# An antibody Fv against HlyU

A glutamate on a helix of HlyU, a transcriptional activator from Glaciecola, meets both chains of the starting antibody Fv, through hydrogen bonds on one side and a salt bridge on the other. All structures and outcomes here are computed predictions, untested by experiment.

Target: MDLKKLENSSKEAESLLKTLANSNRLMILCYLIKGPMTVSGLSESLALSQSAVSQHLLRLKQSNIVLVESKGKHAWYRIDSAEVTALMAVIQLIYCRNEEDLL

Starting Fv: VH: QVQLVQSGAEVKKPGASVKVSCKASGYSFAFSSINWVRQAPGQGLEWMGWISTLFGRINYAQKVQGRVTMTADTSTSTAYMDLRSLRSDDTAVYYCARISPPGYFAGLRNTYVWGQGTTVTVSS VL: DIVMTQTPLSLSVTPGQPASISCKSSQSVVNDESITLLYWYLQKPGQPPQLLIYEGEFRASGVPDRFSGSGSGTDFTLKISRVEAEDVGIYYCMQSLDPPRTFGQGTKVEIK

In silico complex, binder last:
Amino acid sequence: MDLKKLENSSKEAESLLKTLANSNRLMILCYLIKGPMTVSGLSESLALSQSAVSQHLLRLKQSNIVLVESKGKHAWYRIDSAEVTALMAVIQLIYCRNEEDLL
Amino acid sequence: QVQLVQSGAEVKKPGASVKVSCKASGYSFAFSSINWVRQAPGQGLEWMGWISTLFGRINYAQKVQGRVTMTADTSTSTAYMDLRSLRSDDTAVYYCARISPPGYFAGLRNTYVWGQGTTVTVSS
Amino acid sequence: DIVMTQTPLSLSVTPGQPASISCKSSQSVVNDESITLLYWYLQKPGQPPQLLIYEGEFRASGVPDRFSGSGSGTDFTLKISRVEAEDVGIYYCMQSLDPPRTFGQGTKVEIK
């Protein structure tokens, strides 16, 4: 059991790390740490096309990293993973370090 | 109050370069993008490109690719557009513009704001 | 590039009368979330453009309710229910679905 459980945990960790190993997805997550955002909001903030943002959000959603909630006409994405939130807190300290932006 | 304030008018000769500044105030600069749009005399609006101010991610319009450099300085909340190898058909008013997405916190405003414009005249 | 075509290019309106401007895109400007990435701007004489309508139908902050946007897919309309003197200027539609962002040719609205 311990060897089989370790093997399964390693595969899950690998899948998570592969999902995070993309600069666009990391930057999307930097924005989502601060609160929910729409596809259009992320597209504007990151200077990425609507379709590129949608593809990355789909990948994050399929990995259970983000959750989507419809409010009115818009779909709002937010981080729904304590593990990813913790990882992004470290990454944010390194790469998203402009404190004026948090206000 | 959210504002974008641009540098003053420029007169240039063909082949020269121009660098237009766009200073932001009244909002958090680094988590947004700046668009550059120009308008030749008597003509419509032409998008030139946009820059994500925090990461420097850029998309240039094809027509100006290779001649334009867009930069952002988060320490001064200022974006720059540098257009090189100027031609007479680059004569235009150059605008910077900010589009705020729908807010991700209660109370954030979805604010669109344009700079006042910078007239660049290219003549012999 | 998505081409945006406005009609008419010029419009002369008696004060207090309605005005209507059409914008047609060469392809759909609706994203995968079913959001219409169509915007209407007014450029008053000597001023930068100002946003009137975002996402095809929503009025920007401070825009009077006499302005309304409608349409779907590729066909969009801006309506002014009662034109006032302050509404004079050039109206542009713009799409933001894919770079490059593209504008219509503009519609000049004048008071007669």

Binder residues carry H: (heavy) or L: (light), and unprefixed residues belong to the target. Numbering is sequential along each chain.

## Around Glu44 and the flanking loops

Trial 1 applies H:p.Pro101Ile + L:p.Glu55Thr to the starting design, the first incumbent. The proline grazes Gly41, and the glutamate hydrogen-bonds to His74. The modelled interface deteriorates sharply. No reliable pose emerges, so an altered CDR-H3 shape and a lost hydrogen bond are only candidate causes.

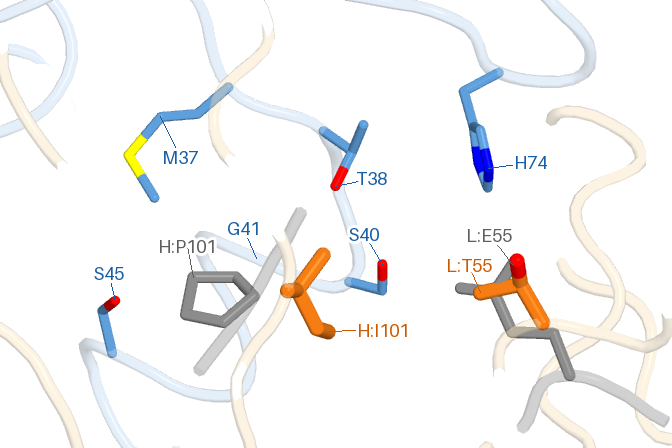
H:p.Pro101Ile + L:p.Glu55Thr near Gly41 and His74, with old side chains gray, new ones orange and target residues blue. Each close-up shows one of several predicted models, with close polar atoms joined by dashes; the text follows the consensus of the predictions, so the two can differ.

Trial 2 is H:p.Ser28His + H:p.Asn35Thr + H:p.Trp50Tyr + H:p.Arg57Met. The serine, asparagine and arginine hydrogen-bond to Asp101, Glu44 and Asn24 respectively, while the tryptophan covers Ser43, Glu44, Ala47 and Leu48. Predicted affinity decreases. The pose is too uncertain to single out a replacement.

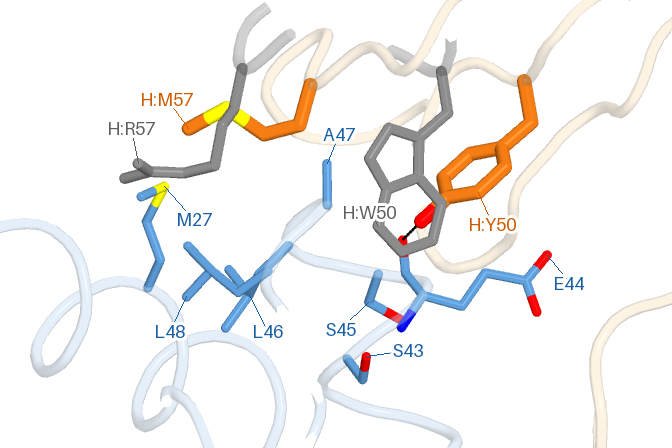
H:p.Arg57Met + H:p.Trp50Tyr beside Glu44, Ala47 and Leu48.

Trial 3 makes H:p.Arg57Asn + L:p.Asp32Ser. Besides bonding to Asn24, the arginine lies against Ala47 and Leu48; the aspartate hardly reaches Ser54. The pair is predicted to boost binding and becomes the incumbent. H:Asn57 contacts Met27 and hydrogen-bonds to the Leu46 backbone, while L:Ser32 bonds to Ser54. Short polar side chains may suit these nearby partners, though their contributions cannot be separated.

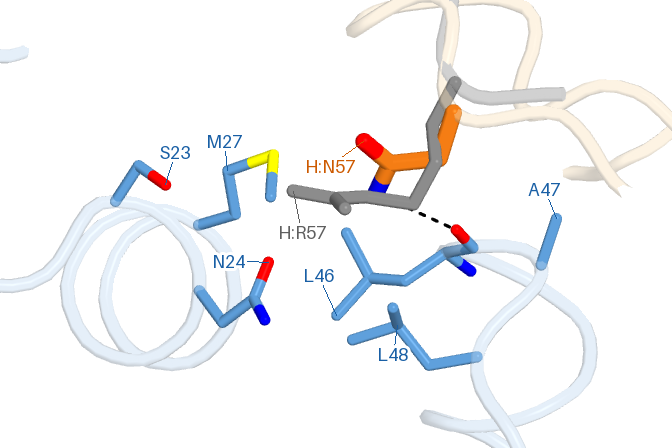
H:p.Arg57Asn among Asn24, Met27 and Leu46.

Trial 4 tries H:p.Phe31Tyr + L:p.Asp98Gln. The phenylalanine rests on target Tyr31 and Lys34, and the aspartate bonds to the Gln50 backbone. Predicted affinity holds level, and the incumbent stays. The new tyrosine also reaches Leu102, while the glutamine makes no lasting contact, so gain and loss may cancel.

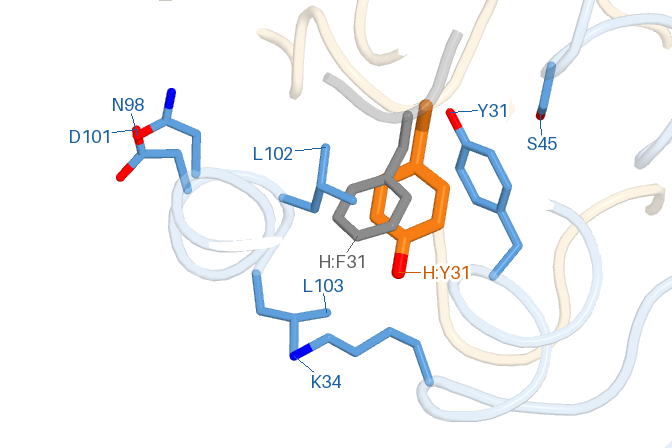
H:p.Phe31Tyr with target Tyr31, Lys34 and Leu102.

Trial 5 brings L:p.Glu33Asp + L:p.Arg101Lys. The glutamate touches Val39 and bonds to Tyr77; the arginine forms a salt bridge with Glu44. The modelled interface improves, and both replacements carry forward. The Tyr77 bond and the bridge survive, and L:Asp33 now touches Ala75. The Glu44 side chain trades hydrogen bonds from H:Ser33 and H:Asn35 for one from L:Ser96. The same charges on smaller side chains plausibly fit better.

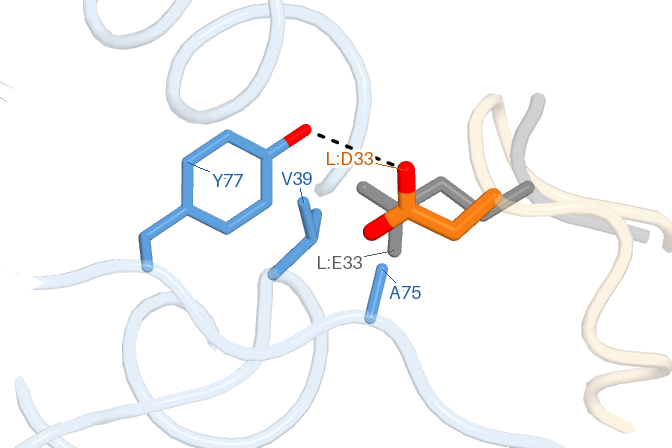
L:p.Glu33Asp with Val39, Ala75 and Tyr77.

## Asp101, Lys73 and the backbone around Leu46

Trial 6 combines H:p.Ala30Arg + H:p.Phe31Tyr + H:p.Tyr104Trp + L:p.Phe58Asp. In the incumbent, the H:Ala30 backbone bonds to target Tyr31, H:Phe31 touches Leu102, H:Tyr104 meets Met37, and L:Phe58 leans on Lys73. The set is predicted to be advantageous and is adopted. H:Arg30 forms a salt bridge with Asp101, and both L:Asp58 and L:Glu55 pair with Lys73. H:Tyr31 lies against target Tyr31 and Lys34, while H:Trp104 stays on Met37. Complementary charge is a likely reason, although no replacement is isolated.

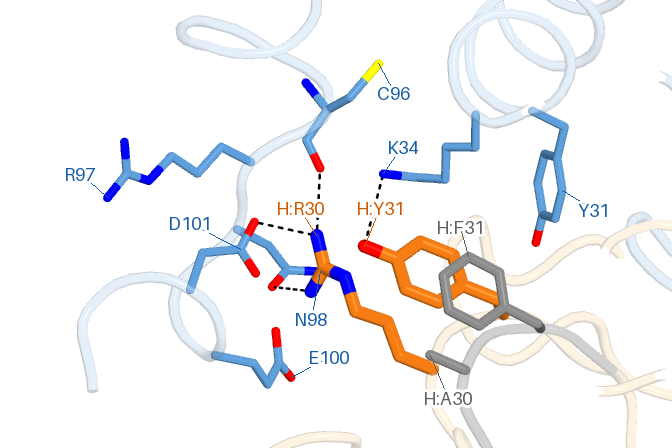
H:p.Phe31Tyr + H:p.Ala30Arg near target Tyr31, Lys34 and Asp101.

Trial 7 is H:p.Asn57Tyr + L:p.Asp58Glu. The asparagine holds Met27 and the Leu46 backbone, and the aspartate pairs with Lys73. This is predicted to diminish binding and is dropped. The glutamate keeps the bridge, whereas the tyrosine reaches Asn24 and Leu48 but gives up the backbone hydrogen bond, which may matter more than the added surface.

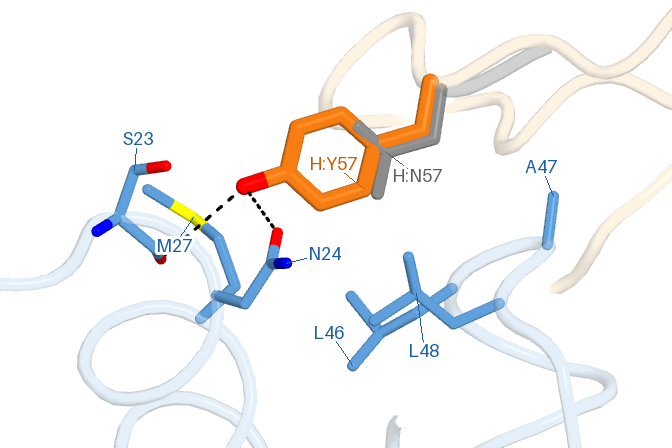
H:p.Asn57Tyr beside Asn24, Met27, Leu46 and Leu48.

Trial 8 introduces H:p.Ser52Gly + L:p.Ser34Gly. H:Ser52 bonds to the Ser45 backbone and touches Leu46; L:Ser34 has no stable partner. The replacements are predicted to be tolerated, without displacing the incumbent. H:Gly52 only skims the target, but H:Asn57 gains contact with Ala47 and Leu48, perhaps compensating.

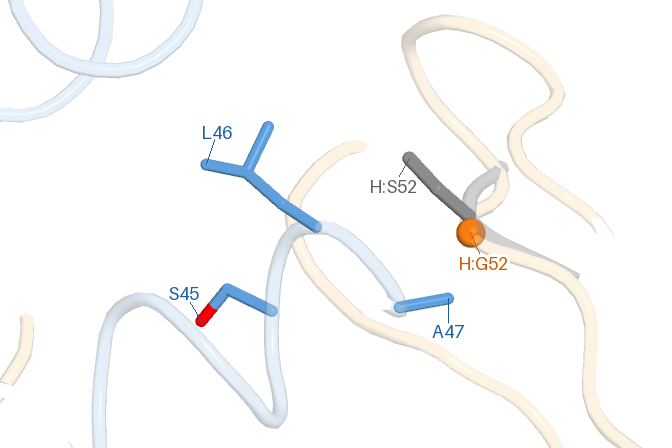
H:p.Ser52Gly next to Ser45, Leu46 and Ala47.

## The CDR3 loops

Trial 9 makes H:p.Ser100Pro + H:p.Tyr112Asp. The serine brushes Glu44, and the tyrosine has no persistent target contact. Predicted affinity is essentially unchanged, so the incumbent remains. Neither new residue engages the target, consistent with peripheral positions.

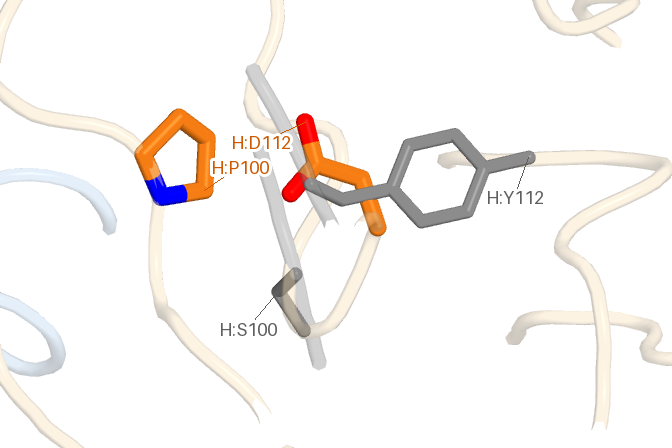
H:p.Ser100Pro + H:p.Tyr112Asp, with the old binder laid onto the new pose and no target residue near enough to draw.

Trial 10 pairs H:p.Ser100Pro + L:p.Pro99Leu, changing that serine near Glu44 again, along with a proline resting on Ser49. The modelled interface neither improves nor deteriorates, and the pair is set aside. Leucine keeps the Ser49 contact, which apparently does not require a proline ring.

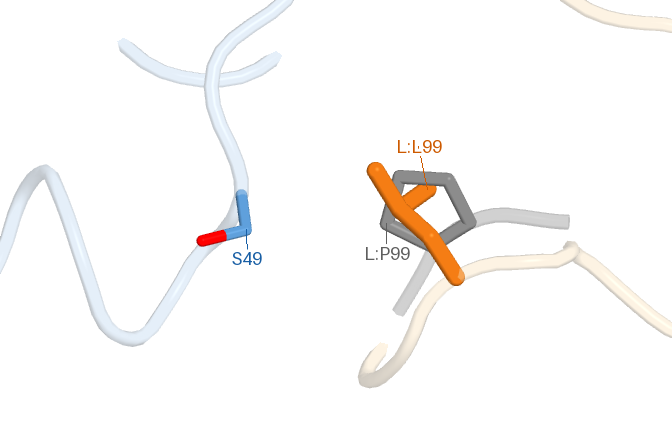
L:p.Pro99Leu beside Ser49.

Trial 11 tries H:p.Phe105Gln + L:p.Asp58Glu, where the old residues meet Lys34 and Lys73 respectively. Predicted binding stays about level, and the incumbent stands. The glutamine lets go of Lys34, while the glutamate preserves the salt bridge. Either acid seems acceptable, which points toward H:Tyr57 as the liability in trial 7.

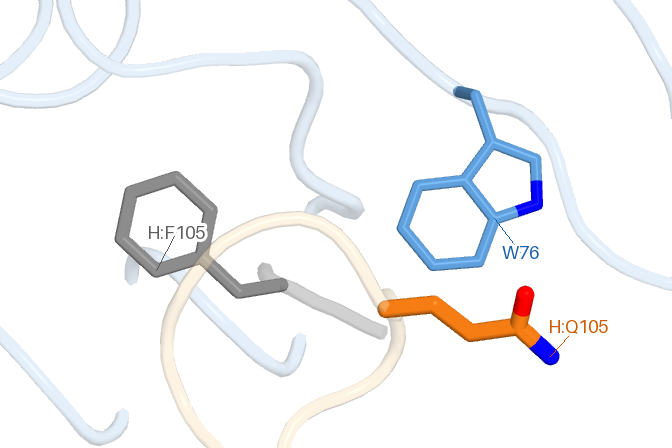
H:p.Phe105Gln with Trp76, the old binder laid onto the new pose.

## The Tyr77 strand and the helix bearing target Tyr31

Trial 12 applies H:p.Asn59Lys + L:p.Ser32Ala + L:p.Asp33Met + L:p.Asp98Gly. L:Ser32 and L:Asp33 hydrogen-bond to Ser54 and Tyr77, while the other two make only glancing contact. Predicted affinity decreases, and the set is discarded. Methionine lies against Val39 and Tyr77, but neither its side chain nor alanine's replaces the old hydrogen bonds, a plausible source of the decline.

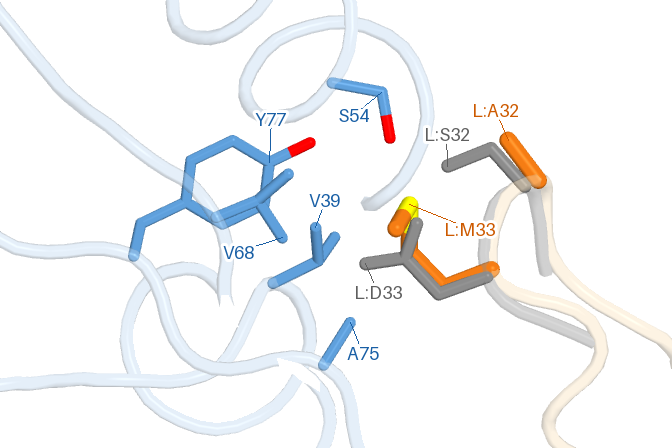
L:p.Asp33Met + L:p.Ser32Ala near Val39, Ser54 and Tyr77.

Trial 13 is H:p.Tyr31Leu + L:p.Asp98Thr. The binder's tyrosine sits against target Tyr31 and Lys34, and the aspartate grazes Ser49 and Ser51. The pair is predicted to be tolerated but is not retained. Leucine loses the ring's packing and threonine has no steady partner. New backbone hydrogen bonds from H:Arg30, H:Leu31 and H:Ser33 may make up the difference.

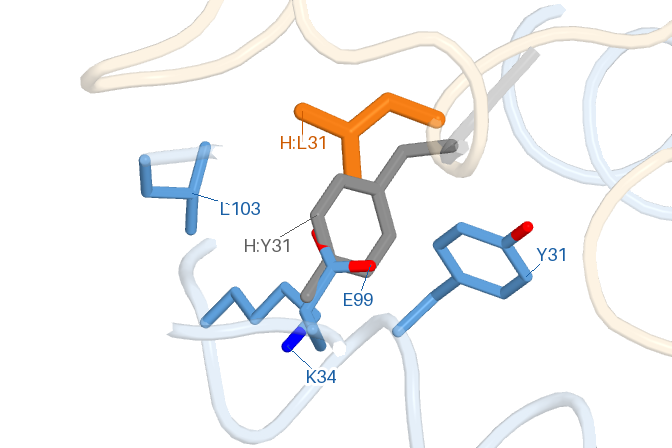
H:p.Tyr31Leu facing target Tyr31 and Lys34.

Trial 14 combines H:p.Arg30Lys + H:p.Leu54Ala + L:p.Ile35Arg + L:p.Ser96Tyr. The arginine pairs with Asp101, the leucine touches target Tyr31, the isoleucine meets Lys73 and His74, and the serine skirts Glu44 and Gln50. The modelled interface deteriorates, leaving the incumbent in place. H:Lys30 bonds to the Asn98 backbone without bridging to Asp101, and H:Ala54 scarcely reaches the target. L:Arg35 puts positive charge beside Lys73, whose bridge to L:Glu55 disappears. Disrupted charge pairing probably contributes.

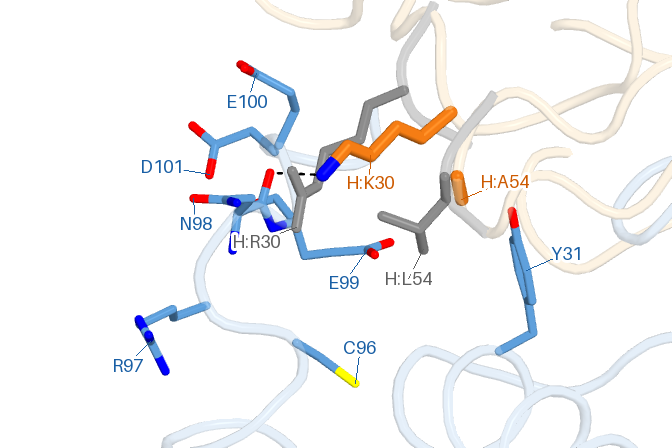
H:p.Arg30Lys + H:p.Leu54Ala with target Tyr31, Asn98 and Asp101.

## From Met37 to Gln50

Trial 15 makes H:p.Phe105Leu + L:p.Leu37Asp, at residues lying against Lys34 and Gln50 respectively. Predicted affinity scarcely moves, and the incumbent is kept. H:Leu105 touches target Tyr31, Lys34 and Met37, and L:Asp37 hydrogen-bonds to Gln50. The contacts do not explain why these additions bring no gain.

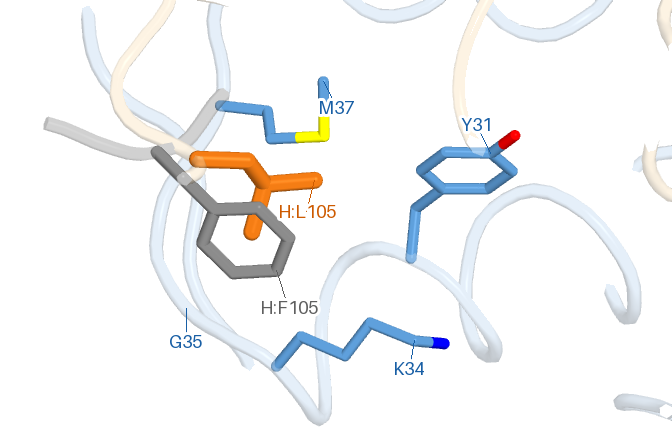
H:p.Phe105Leu among target Tyr31, Lys34 and Met37.

Trial 16 brings H:p.Ser33Lys + H:p.Asn57Tyr + H:p.Asn59Leu + H:p.Trp104Leu. H:Ser33 and H:Asn57 bond to the backbones of Glu44 and Leu46, H:Asn59 brushes Ala47, and H:Trp104 covers Met37. The set is predicted to be severely damaging and is rejected. There is no dependable pose to inspect, though losing the backbone hydrogen bonds could be responsible.

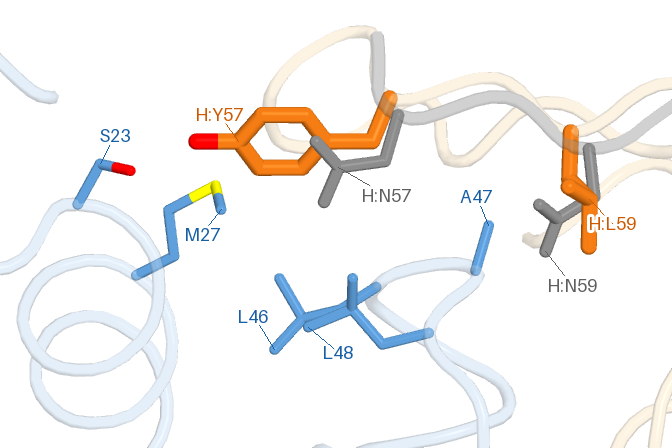
H:p.Asn57Tyr + H:p.Asn59Leu near Met27, Leu46 and Ala47, with the variant laid onto the earlier design's pose.

Trial 17 tries H:p.Ser33Pro + L:p.Ser96Gly. The first serine bonds to the Glu44 backbone, and the second lightly touches Glu44 and Gln50. Predicted affinity decreases steeply, and neither replacement is kept. Proline presses against Glu44 and Ser45 but cannot donate a hydrogen bond, while glycine just grazes Gln50. With trial 16, this suggests that H:Ser33 matters, although it is never changed alone.

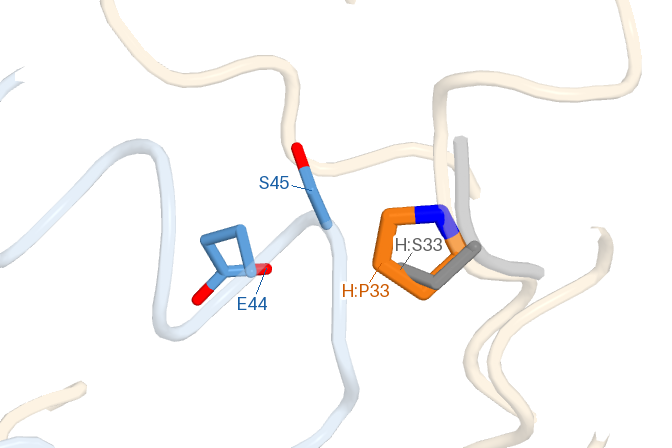
H:p.Ser33Pro against Glu44 and Ser45.

## The whole interface

The best design is the incumbent from trial 6, whose modelled interface is confidently placed and greatly improved over the start. It carries H:p.Ala30Arg + H:p.Phe31Tyr + H:p.Arg57Asn + H:p.Tyr104Trp + L:p.Asp32Ser + L:p.Glu33Asp + L:p.Phe58Asp + L:p.Arg101Lys.

Final Fv: VH: QVQLVQSGAEVKKPGASVKVSCKASGYSFRYSSINWVRQAPGQGLEWMGWISTLFGNINYAQKVQGRVTMTADTSTSTAYMDLRSLRSDDTAVYYCARISPPGWFAGLRNTYVWGQGTTVTVSS VL: DIVMTQTPLSLSVTPGQPASISCKSSQSVVNSDSITLLYWYLQKPGQPPQLLIYEGEDRASGVPDRFSGSGSGTDFTLKISRVEAEDVGIYYCMQSLDPPKTFGQGTKVEIK

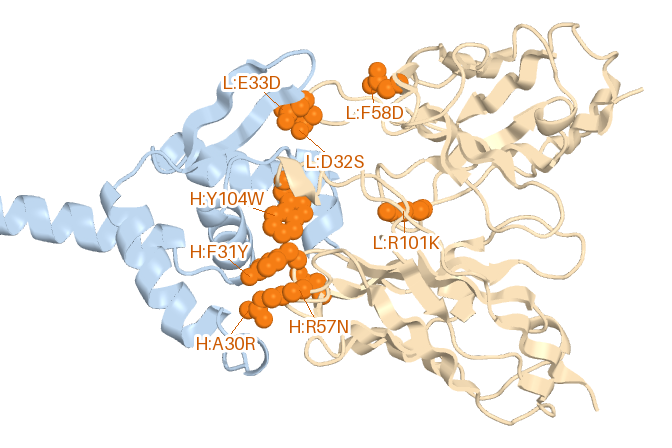
The final complex, with the target pale blue, the binder pale orange and side chains that differ from the start as orange spheres.

The predictions favor small hydrogen-bonding side chains along the target backbone from Glu44 to Leu46, especially H:Ser33 and H:Asn57. Beside them, H:Trp50, H:Leu54 and H:Phe55 supply hydrophobic packing. They also favor complementary charges: H:Arg30 for Asp101, L:Lys101 for Glu44, and L:Glu55, L:Glu57 and L:Asp58 around Lys73. Short polar L:Ser32 and L:Asp33 suit the hydroxyls of Ser54 and Tyr77. Positions H:31, H:100, H:105 and L:99 appear more permissive.

Because the replacements come in groups, each preference is an inference. On that basis, the predictions favor avoiding lysine or proline at H:33, bulky residues at H:57, nonpolar residues at L:32 and L:33, positive charge near Lys73, and changing H:Pro101 and L:Glu55 together.